Tuning an antibody against a reverse transcriptase RNase H-like domain-containing protein

The target, from a lamiid plant and possibly a single domain of the protein: MKPPVLVAPVPGRPLILYVAAQERSIGILFAQKNDEGKENALYYLSRTMMPNELKYSPIEKLCLALIFSIQKLKHYFQSHSIHLVSKANPLKYVMEKPVL

The starting antibody Fv: VH: QVQLKESGPGLVAPSQSLSITCTVSGFSLTDNNIHWVRQPPGKGLEWLGMMIMGRVENYNSALKSRLSISKDNSKSQVFLKMNSLQTDDTAMYYCASSSFDDDPGMEYWGQGTSVTVSS VL: DIVMTQSPSSLAMSVGQKVTMNCKSSQSLFLPLLGNNRLAWYQQKPGQSPKLLIYFASTRESGVPDRFIGSGSGTDFTLTISSVEAEDLADYFCQQYVNVLQTFGGGTKVEIK

Predicted starting complex, target first:
Amino acid sequence: MKPPVLVAPVPGRPLILYVAAQERSIGILFAQKNDEGKENALYYLSRTMMPNELKYSPIEKLCLALIFSIQKLKHYFQSHSIHLVSKANPLKYVMEKPVL
Amino acid sequence: QVQLKESGPGLVAPSQSLSITCTVSGFSLTDNNIHWVRQPPGKGLEWLGMMIMGRVENYNSALKSRLSISKDNSKSQVFLKMNSLQTDDTAMYYCASSSFDDDPGMEYWGQGTSVTVSS
Amino acid sequence: DIVMTQSPSSLAMSVGQKVTMNCKSSQSLFLPLLGNNRLAWYQQKPGQSPKLLIYFASTRESGVPDRFIGSGSGTDFTLTISSVEAEDLADYFCQQYVNVLQTFGGGTKVEIK
Repeated sequence: MKPPVLVAPVPGRPLILYVAAQERSIGILFAQKNDEGKENALYYLSRTMMPNELKYSPIEKLCLALIFSIQKLKHYFQSHSIHLVSKANPLKYVMEKPVL
Repeated sequence: QVQLKESGPGLVAPSQSLSITCTVSGFSLTDNNIHWVRQPPGKGLEWLGMMIMGRVENYNSALKSRLSISKDNSKSQVFLKMNSLQTDDTAMYYCASSSFDDDPGMEYWGQGTSVTVSS
Repeated sequence: DIVMTQSPSSLAMSVGQKVTMNCKSSQSLFLPLLGNNRLAWYQQKPGQSPKLLIYFASTRESGVPDRFIGSGSGTDFTLTISSVEAEDLADYFCQQYVNVLQTFGGGTKVEIK
């Protein structure tokens, strides 16, 4: 079952995925460029980390955010190319196809 | 200490543009969401838009064509611009912040700045 | 857009009485992925900025007295002040923050007799 989407993505355009982590929470934001080249927000989620997750290193927390987005929002990864944006270099790889 | 403070023009003529500055201290703009909210005299709160995670803007559907939000990270400032003002745009304008740490909604608010649209 | 409807628009109570106000949304505010309702309550005292009282429908913000009780889920939510005090004179607003678009209710004005 797909989660609710307030703004439908335009087919055939890449999605931009931002991931971030704070002390106790991870956050993700899906966006897409409109016809004017400006980014429109499509979906934003955050969650509190579990106790065992709080001990992860900063890079591990960013990977957790990416995994969270794949697990919860699979349909975006299956239907669009995904461009990942993150503060850490290993998480900046462009995603051409859904990865699960 | 987290603080937000709005600064605006006070009085604006109809059909002109409004520019309001929100100056932020105590947190990074890239780590928080900044909202703009207005309140006409004697009326309720109206959400205008937000800058999400310091990166992407989203706007009230009815007002989207007249609004833009931008930032200057070096000055810790977020800007609201509204075009084509009318007298019913007279309101108190607030900026507010939310963190995705615990995701509690708009936890911190500025004092607001009064804007009157009058000829 | 998600429409938020508050009732009553105003009420007046004596100190010590129970205050109940309702907030209804045009769509469910429950996020199955996260297991919570994205509904917040704000208090605005005369001449002041709004102040966050409740988030996730029922979680009190730090420093908020325990007489403020948020309840409900899905589309129907309630803010209760179990024993109202004179300082609770304010407008109360509900707000949905399900995702990228956010909406306030029209407010409930609480007066103290």

The site is mostly a surface of strands, including target Ala20, Gly27, Leu29, Tyr43 and Tyr44. The heavy chain (HC) covers much of it with CDR-H2 and CDR-H3, while the light chain (LC) reaches target Leu6, Leu45 and the helical Lys72. Antibody residues are marked HC or LC, unmarked residues are the target's, and numbering is sequential along each chain. All structures and binding changes here are computed predictions, not experimental observations.

Q: What do HC Arg55Thr and HC Glu57Tyr do in CDR-H2?

A: Predicted affinity falls. HC Arg55 originally lies against Tyr18, which a short threonine may not reach, while HC Glu57 only grazes Ala41. The mutant cannot be placed reliably, so the cause is uncertain.

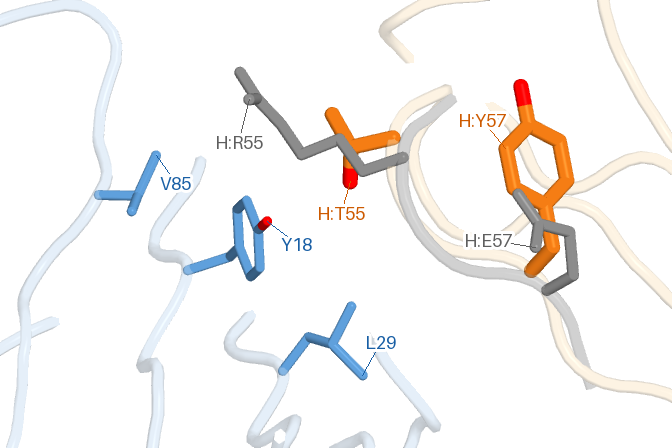
HC Arg55Thr and HC Glu57Tyr, with old side chains gray, new ones orange, and target Tyr18, Leu29 and Val85 blue. These views use one predicted model apiece and draw its polar contacts as dashes; some don't hold up in repeat predictions, and the text doesn't count them.

Q: How about HC Asp31Leu and HC Asn33Asp in CDR-H1, with HC Asp102Glu in CDR-H3?

A: This mutant ranks far worse and has no dependable pose. Leucine cannot keep the salt bridge from HC Asp31 to Lys87. The other mutations alter a salt bridge to Arg24 and put charge near Tyr44, so blame may be shared.

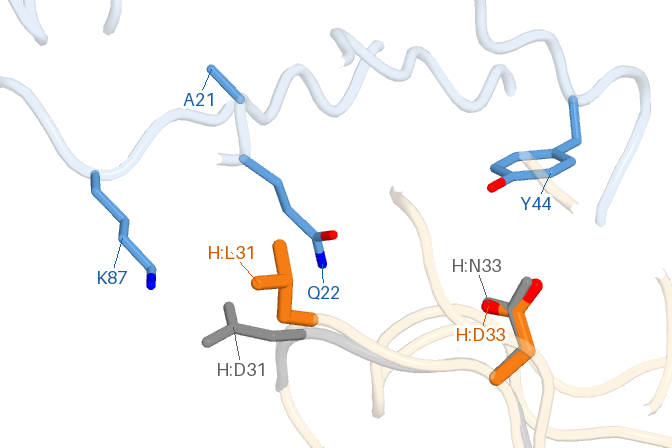
HC Asp31Leu and HC Asn33Asp, overlaid on the earlier pose, near target Gln22, Tyr44 and Lys87.

Q: What follows from HC Asn58Gln, HC Phe100Leu and LC Val100Asp?

A: Predicted binding is much weaker, again without a trustworthy pose. HC Asn58 hardly meets the target, but HC Phe100 covers Ala20, Gly27 and Tyr44, and LC Val100 rests on Leu6 and Tyr43. Removing the ring and charging a nonpolar contact could both hurt.

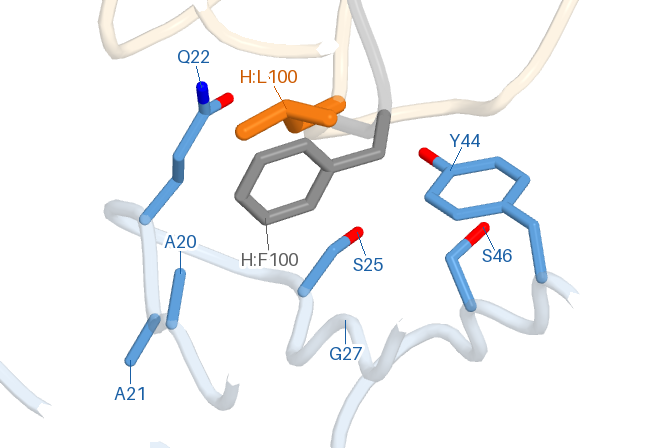
HC Phe100Leu, overlaid on the earlier pose, near target Ala20, Gly27 and Tyr44.

Q: What if HC Asp102Asn is paired with LC Leu31Gln in CDR-L1?

A: Predicted affinity rises, and this becomes the working design. HC Asn102 gives up the Arg24 salt bridge and a backbone hydrogen bond to Ser25. LC Gln31, however, hydrogen-bonds to Tyr43, which leucine only brushed, and nearby LC Leu33 gains contacts with Tyr43 and Lys72. These gains may outweigh the losses.

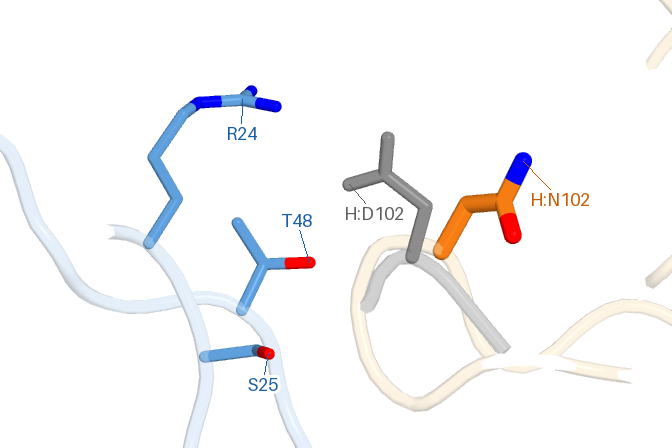
HC Asp102Asn near target Arg24, Ser25 and Thr48.

Q: What does HC Asp103Asn do alone in CDR-H3?

A: It gives a poorer predicted binder and is set aside. A hydrogen bond to Ser46 gives way to packing against Tyr44, apparently an unfavorable exchange in this version of the loop.

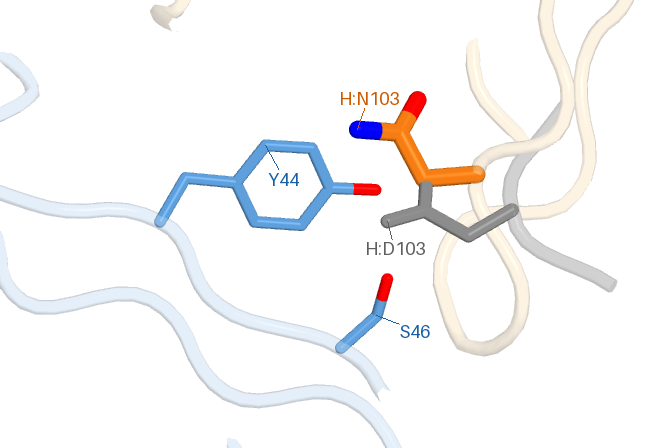
HC Asp103Asn near target Tyr44 and Ser46, with the old binder overlaid on the new pose.

Q: And HC Asp103Asn together with HC Asn58Ser and HC Asp101Thr?

A: The mutant ranks far better and becomes the working design. Where aspartate skimmed the surface, HC Thr101 nestles against Ala20, Ala21, Gln22 and Ile26 and hydrogen-bonds to Ser25. Threonine's methyl and hydroxyl plausibly suit this partly nonpolar patch. HC Asn103 again trades Ser46 for Tyr44, HC Ser58 stays peripheral, and HC Arg55 gains bonds to Tyr18 and Glu39. No single mutation can be credited.

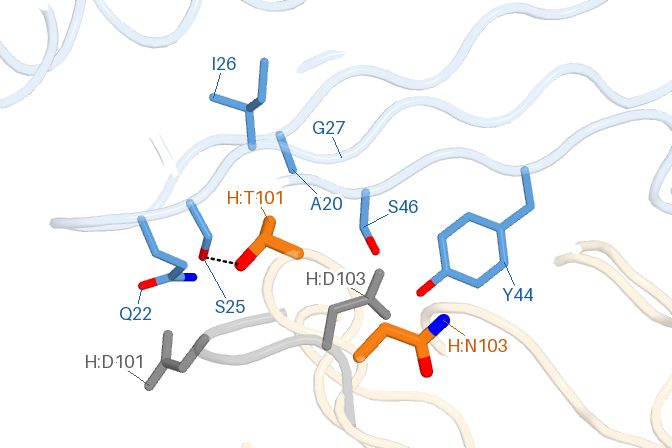
HC Asp101Thr and HC Asp103Asn near target Ala20, Ser25, Tyr44 and Ser46, with the old binder overlaid on the new pose.

Q: How does HC Ser99Arg fare in CDR-H3?

A: It is predicted to destabilize the complex. Both side chains merely brush Tyr44, but HC Asn33 loses its hydrogen bond to that tyrosine and HC Thr101 leaves Ala20 and Ala21. The bulkier arginine may disturb its neighbors.

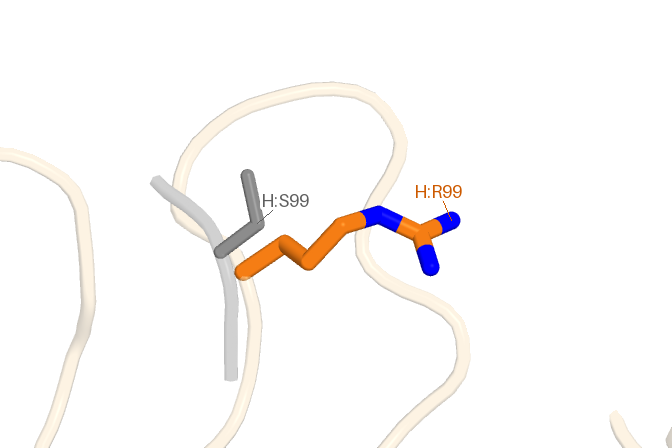
HC Ser99Arg, with no target residue close enough to draw.

Q: What about HC Thr101Gly with LC Leu33Asp and LC Leu34Arg?

A: Predicted affinity falls sharply. Glycine makes a backbone hydrogen bond to Ser46 but forfeits threonine's packing and its bond to Ser25. LC Asp33 forms a salt bridge with Lys72 while leaving Leu45, and LC Arg34 pairs with Glu53 while approaching the like-charged Arg47. The new salt bridges seem insufficient compensation.

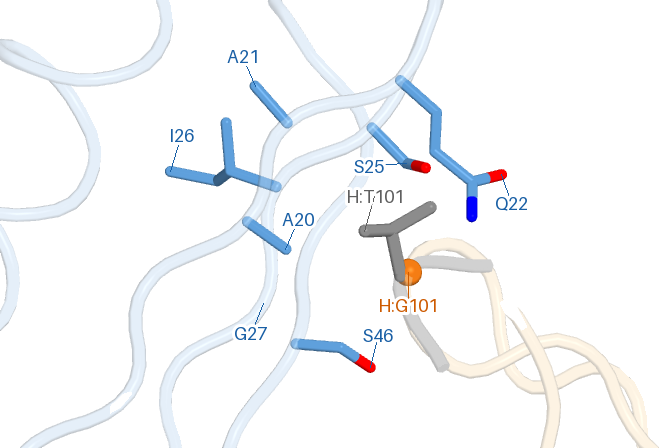
HC Thr101Gly near target Ala20, Ser25, Ile26 and Ser46.

Q: What is the effect of HC Thr30Ser in CDR-H1?

A: The ranking is essentially unchanged, and threonine stays. It has no stable target contact and serine only grazes Lys87, so the methyl group probably matters little.

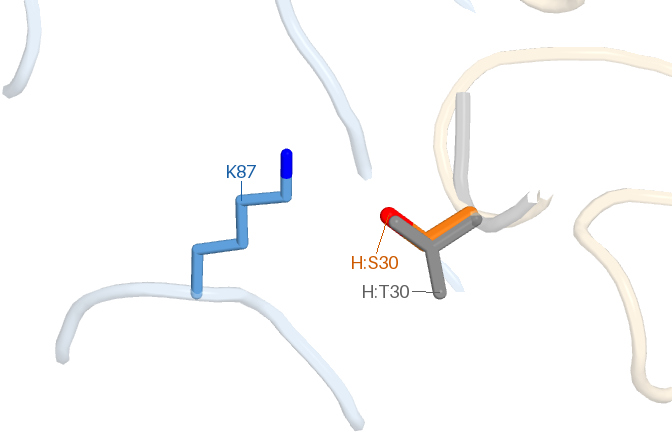
HC Thr30Ser near target Lys87.

Q: What happens with HC Pro104Lys in CDR-H3?

A: Predicted binding is stronger, making this the working design. Neither residue steadily touches the target, but backbone hydrogen bonds appear from HC Ser99 to Tyr44 and from HC Asn103 to Ser46, while LC Arg38 loses a bond to Ser46. Removing the rigid proline may let the loop settle against the strand.

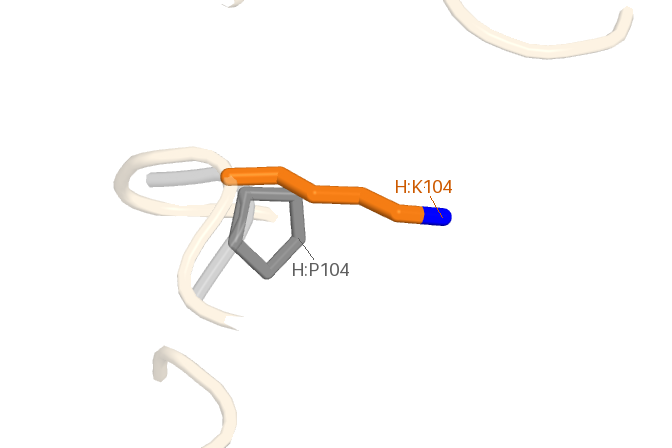
HC Pro104Lys, with no target residue close enough to draw.

Q: How does HC Phe100Val compare?

A: It is a far poorer predicted binder. Phenylalanine spans Ala20, Gly27, Ile28, Leu29 and Tyr44, whereas valine keeps only Ala20 and the backbone bond to Tyr44. Gly27 has no side chain, so it probably leaves room that a broad ring fills and valine cannot.

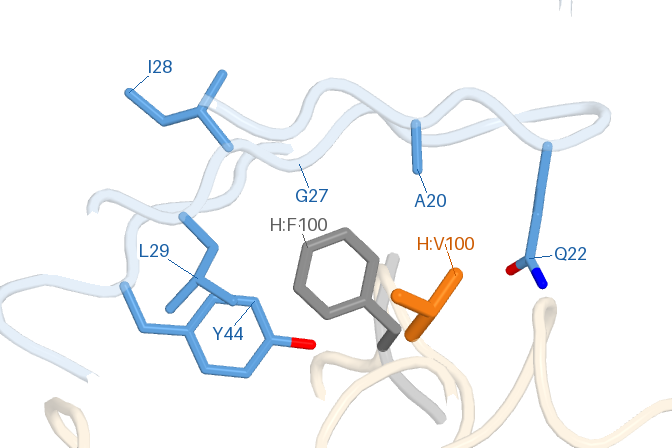
HC Phe100Val near target Ala20, Gly27, Leu29 and Tyr44.

Q: What about HC Phe100Tyr with LC Leu33His?

A: The pair ranks far worse. Tyrosine keeps Ala20 and Gly27 but loses packing against Ile28, Leu29 and Tyr44, perhaps because its hydroxyl fits poorly. LC His33 hydrogen-bonds to Lys72 but leaves Leu45, so either mutation could be responsible.

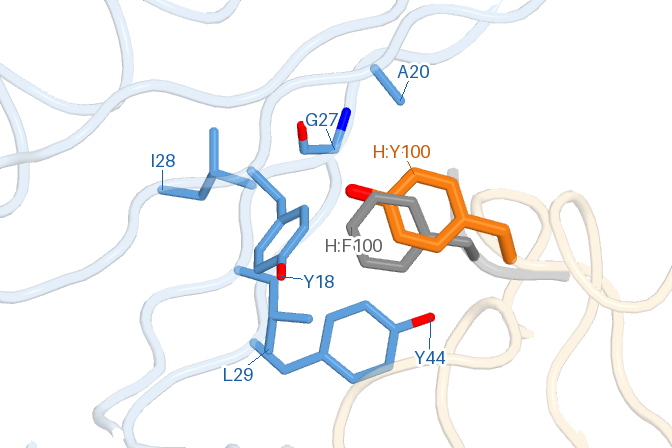
HC Phe100Tyr near target Tyr18, Ala20, Gly27, Leu29 and Tyr44.

Q: What do LC Leu34Ile, LC Arg38Leu and LC Asn99Asp do together?

A: Predicted affinity holds about level, and the working design stays. LC Ile34 preserves the packing against Arg47. The other two lose hydrogen bonds to the backbones of Ser46 and Tyr44, possibly offset by new bonds from HC Thr101 to Ser25 and LC Gln31 to Tyr43.

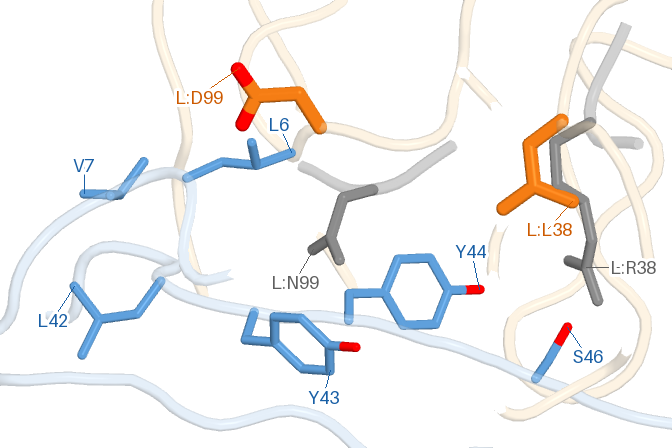
LC Asn99Asp and LC Arg38Leu near target Leu6, Tyr43, Tyr44 and Ser46.

Q: How does HC Ser99Arg fare with HC Lys104 present?

A: It is predicted to destabilize the complex greatly. Arginine only skims Gln22 and Glu23, and serine's backbone bond to Tyr44 disappears, along with neighboring hydrogen bonds to Ser25, Tyr44 and Ser46. New bonds to Gln22 suggest a displaced loop.

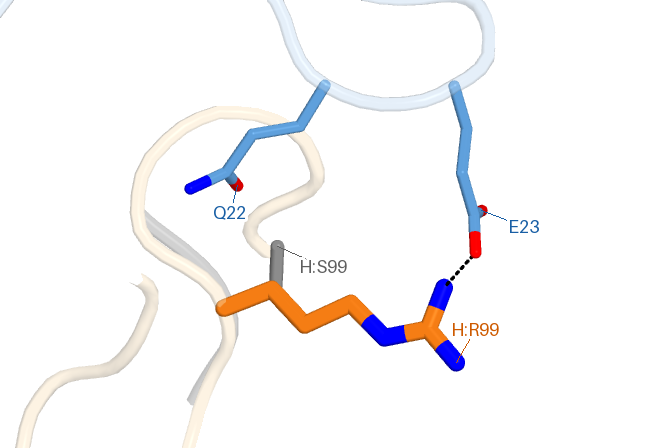
HC Ser99Arg near target Gln22 and Glu23.

Q: What comes of HC Ser58Asp, HC Phe100Ile and LC Leu33Phe?

A: Predicted binding is far weaker. HC Asp58 and LC Phe33 keep their predecessors' contacts, but HC Ile100 rests on Ala20 and Gln22, abandoning the stretch from Gly27 to Leu29. The resemblance to valine points to the missing ring, though this mutant does not isolate it.

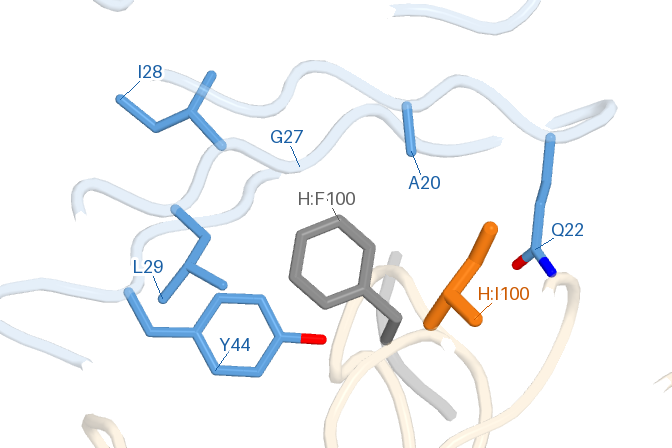
HC Phe100Ile near target Ala20, Gln22, Gly27, Leu29 and Tyr44.

Q: What does HC Val56Lys do in CDR-H2?

A: Predicted affinity falls steeply. Lysine forms a salt bridge with Glu39 but loses valine's packing against Ala31, Asn40 and Ala41. HC Arg55 loses its bonds to Tyr18 and Glu39, and HC Glu57 its backbone pairing with Glu39. The new charge pair appears to displace a better arrangement.

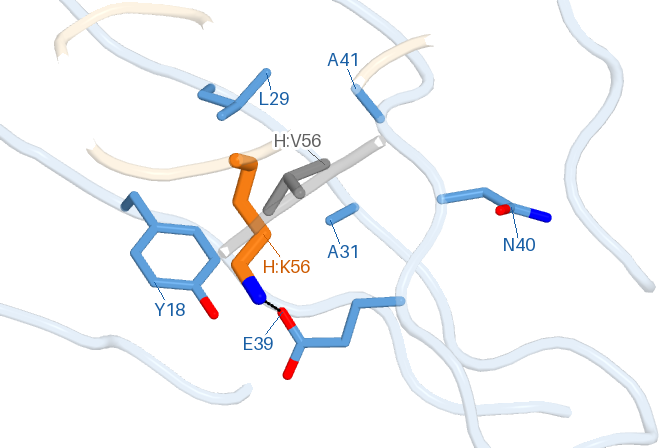
HC Val56Lys near target Tyr18, Leu29, Ala31, Glu39 and Ala41.

The best design carries HC Asn58Ser, HC Asp101Thr, HC Asp102Asn, HC Asp103Asn, HC Pro104Lys and LC Leu31Gln. It ranks far better than the start, and its interface is confidently predicted.

Its sequence: VH: QVQLKESGPGLVAPSQSLSITCTVSGFSLTDNNIHWVRQPPGKGLEWLGMMIMGRVESYNSALKSRLSISKDNSKSQVFLKMNSLQTDDTAMYYCASSSFTNNKGMEYWGQGTSVTVSS VL: DIVMTQSPSSLAMSVGQKVTMNCKSSQSLFQPLLGNNRLAWYQQKPGQSPKLLIYFASTRESGVPDRFIGSGSGTDFTLTISSVEAEDLADYFCQQYVNVLQTFGGGTKVEIK

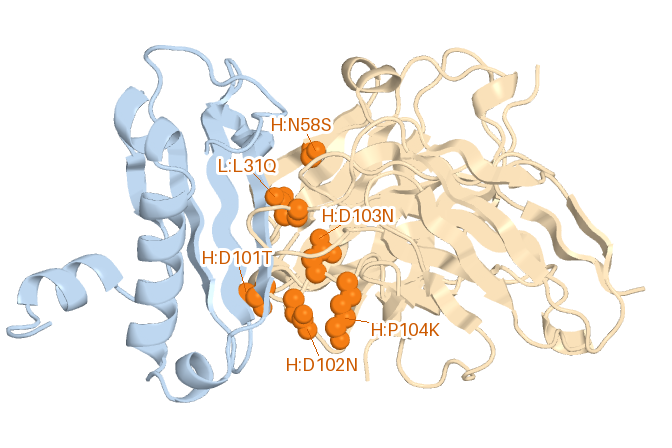
The whole final complex, with the target pale blue, the binder pale orange, and side chains that differ from the start as orange spheres.

The predictions favor a CDR-H3 fitted closely to the target's strands: phenylalanine at HC 100 over Gly27 and Leu29, a small serine at HC 99, and lysine over proline at HC 104, with backbone bonds to Tyr44 and Ser46. Threonine at HC 101 and asparagines at HC 102 and HC 103 are supported only in combinations. In CDR-H2, compact HC Val56 supplies packing while HC Arg55 engages Tyr18 and Glu39, and in CDR-L1, LC Leu33 covers Leu45 and Lys72. The predictions argue against replacing the phenylalanine, putting long charged side chains at HC 56 or HC 99, and trading close packing for a salt bridge.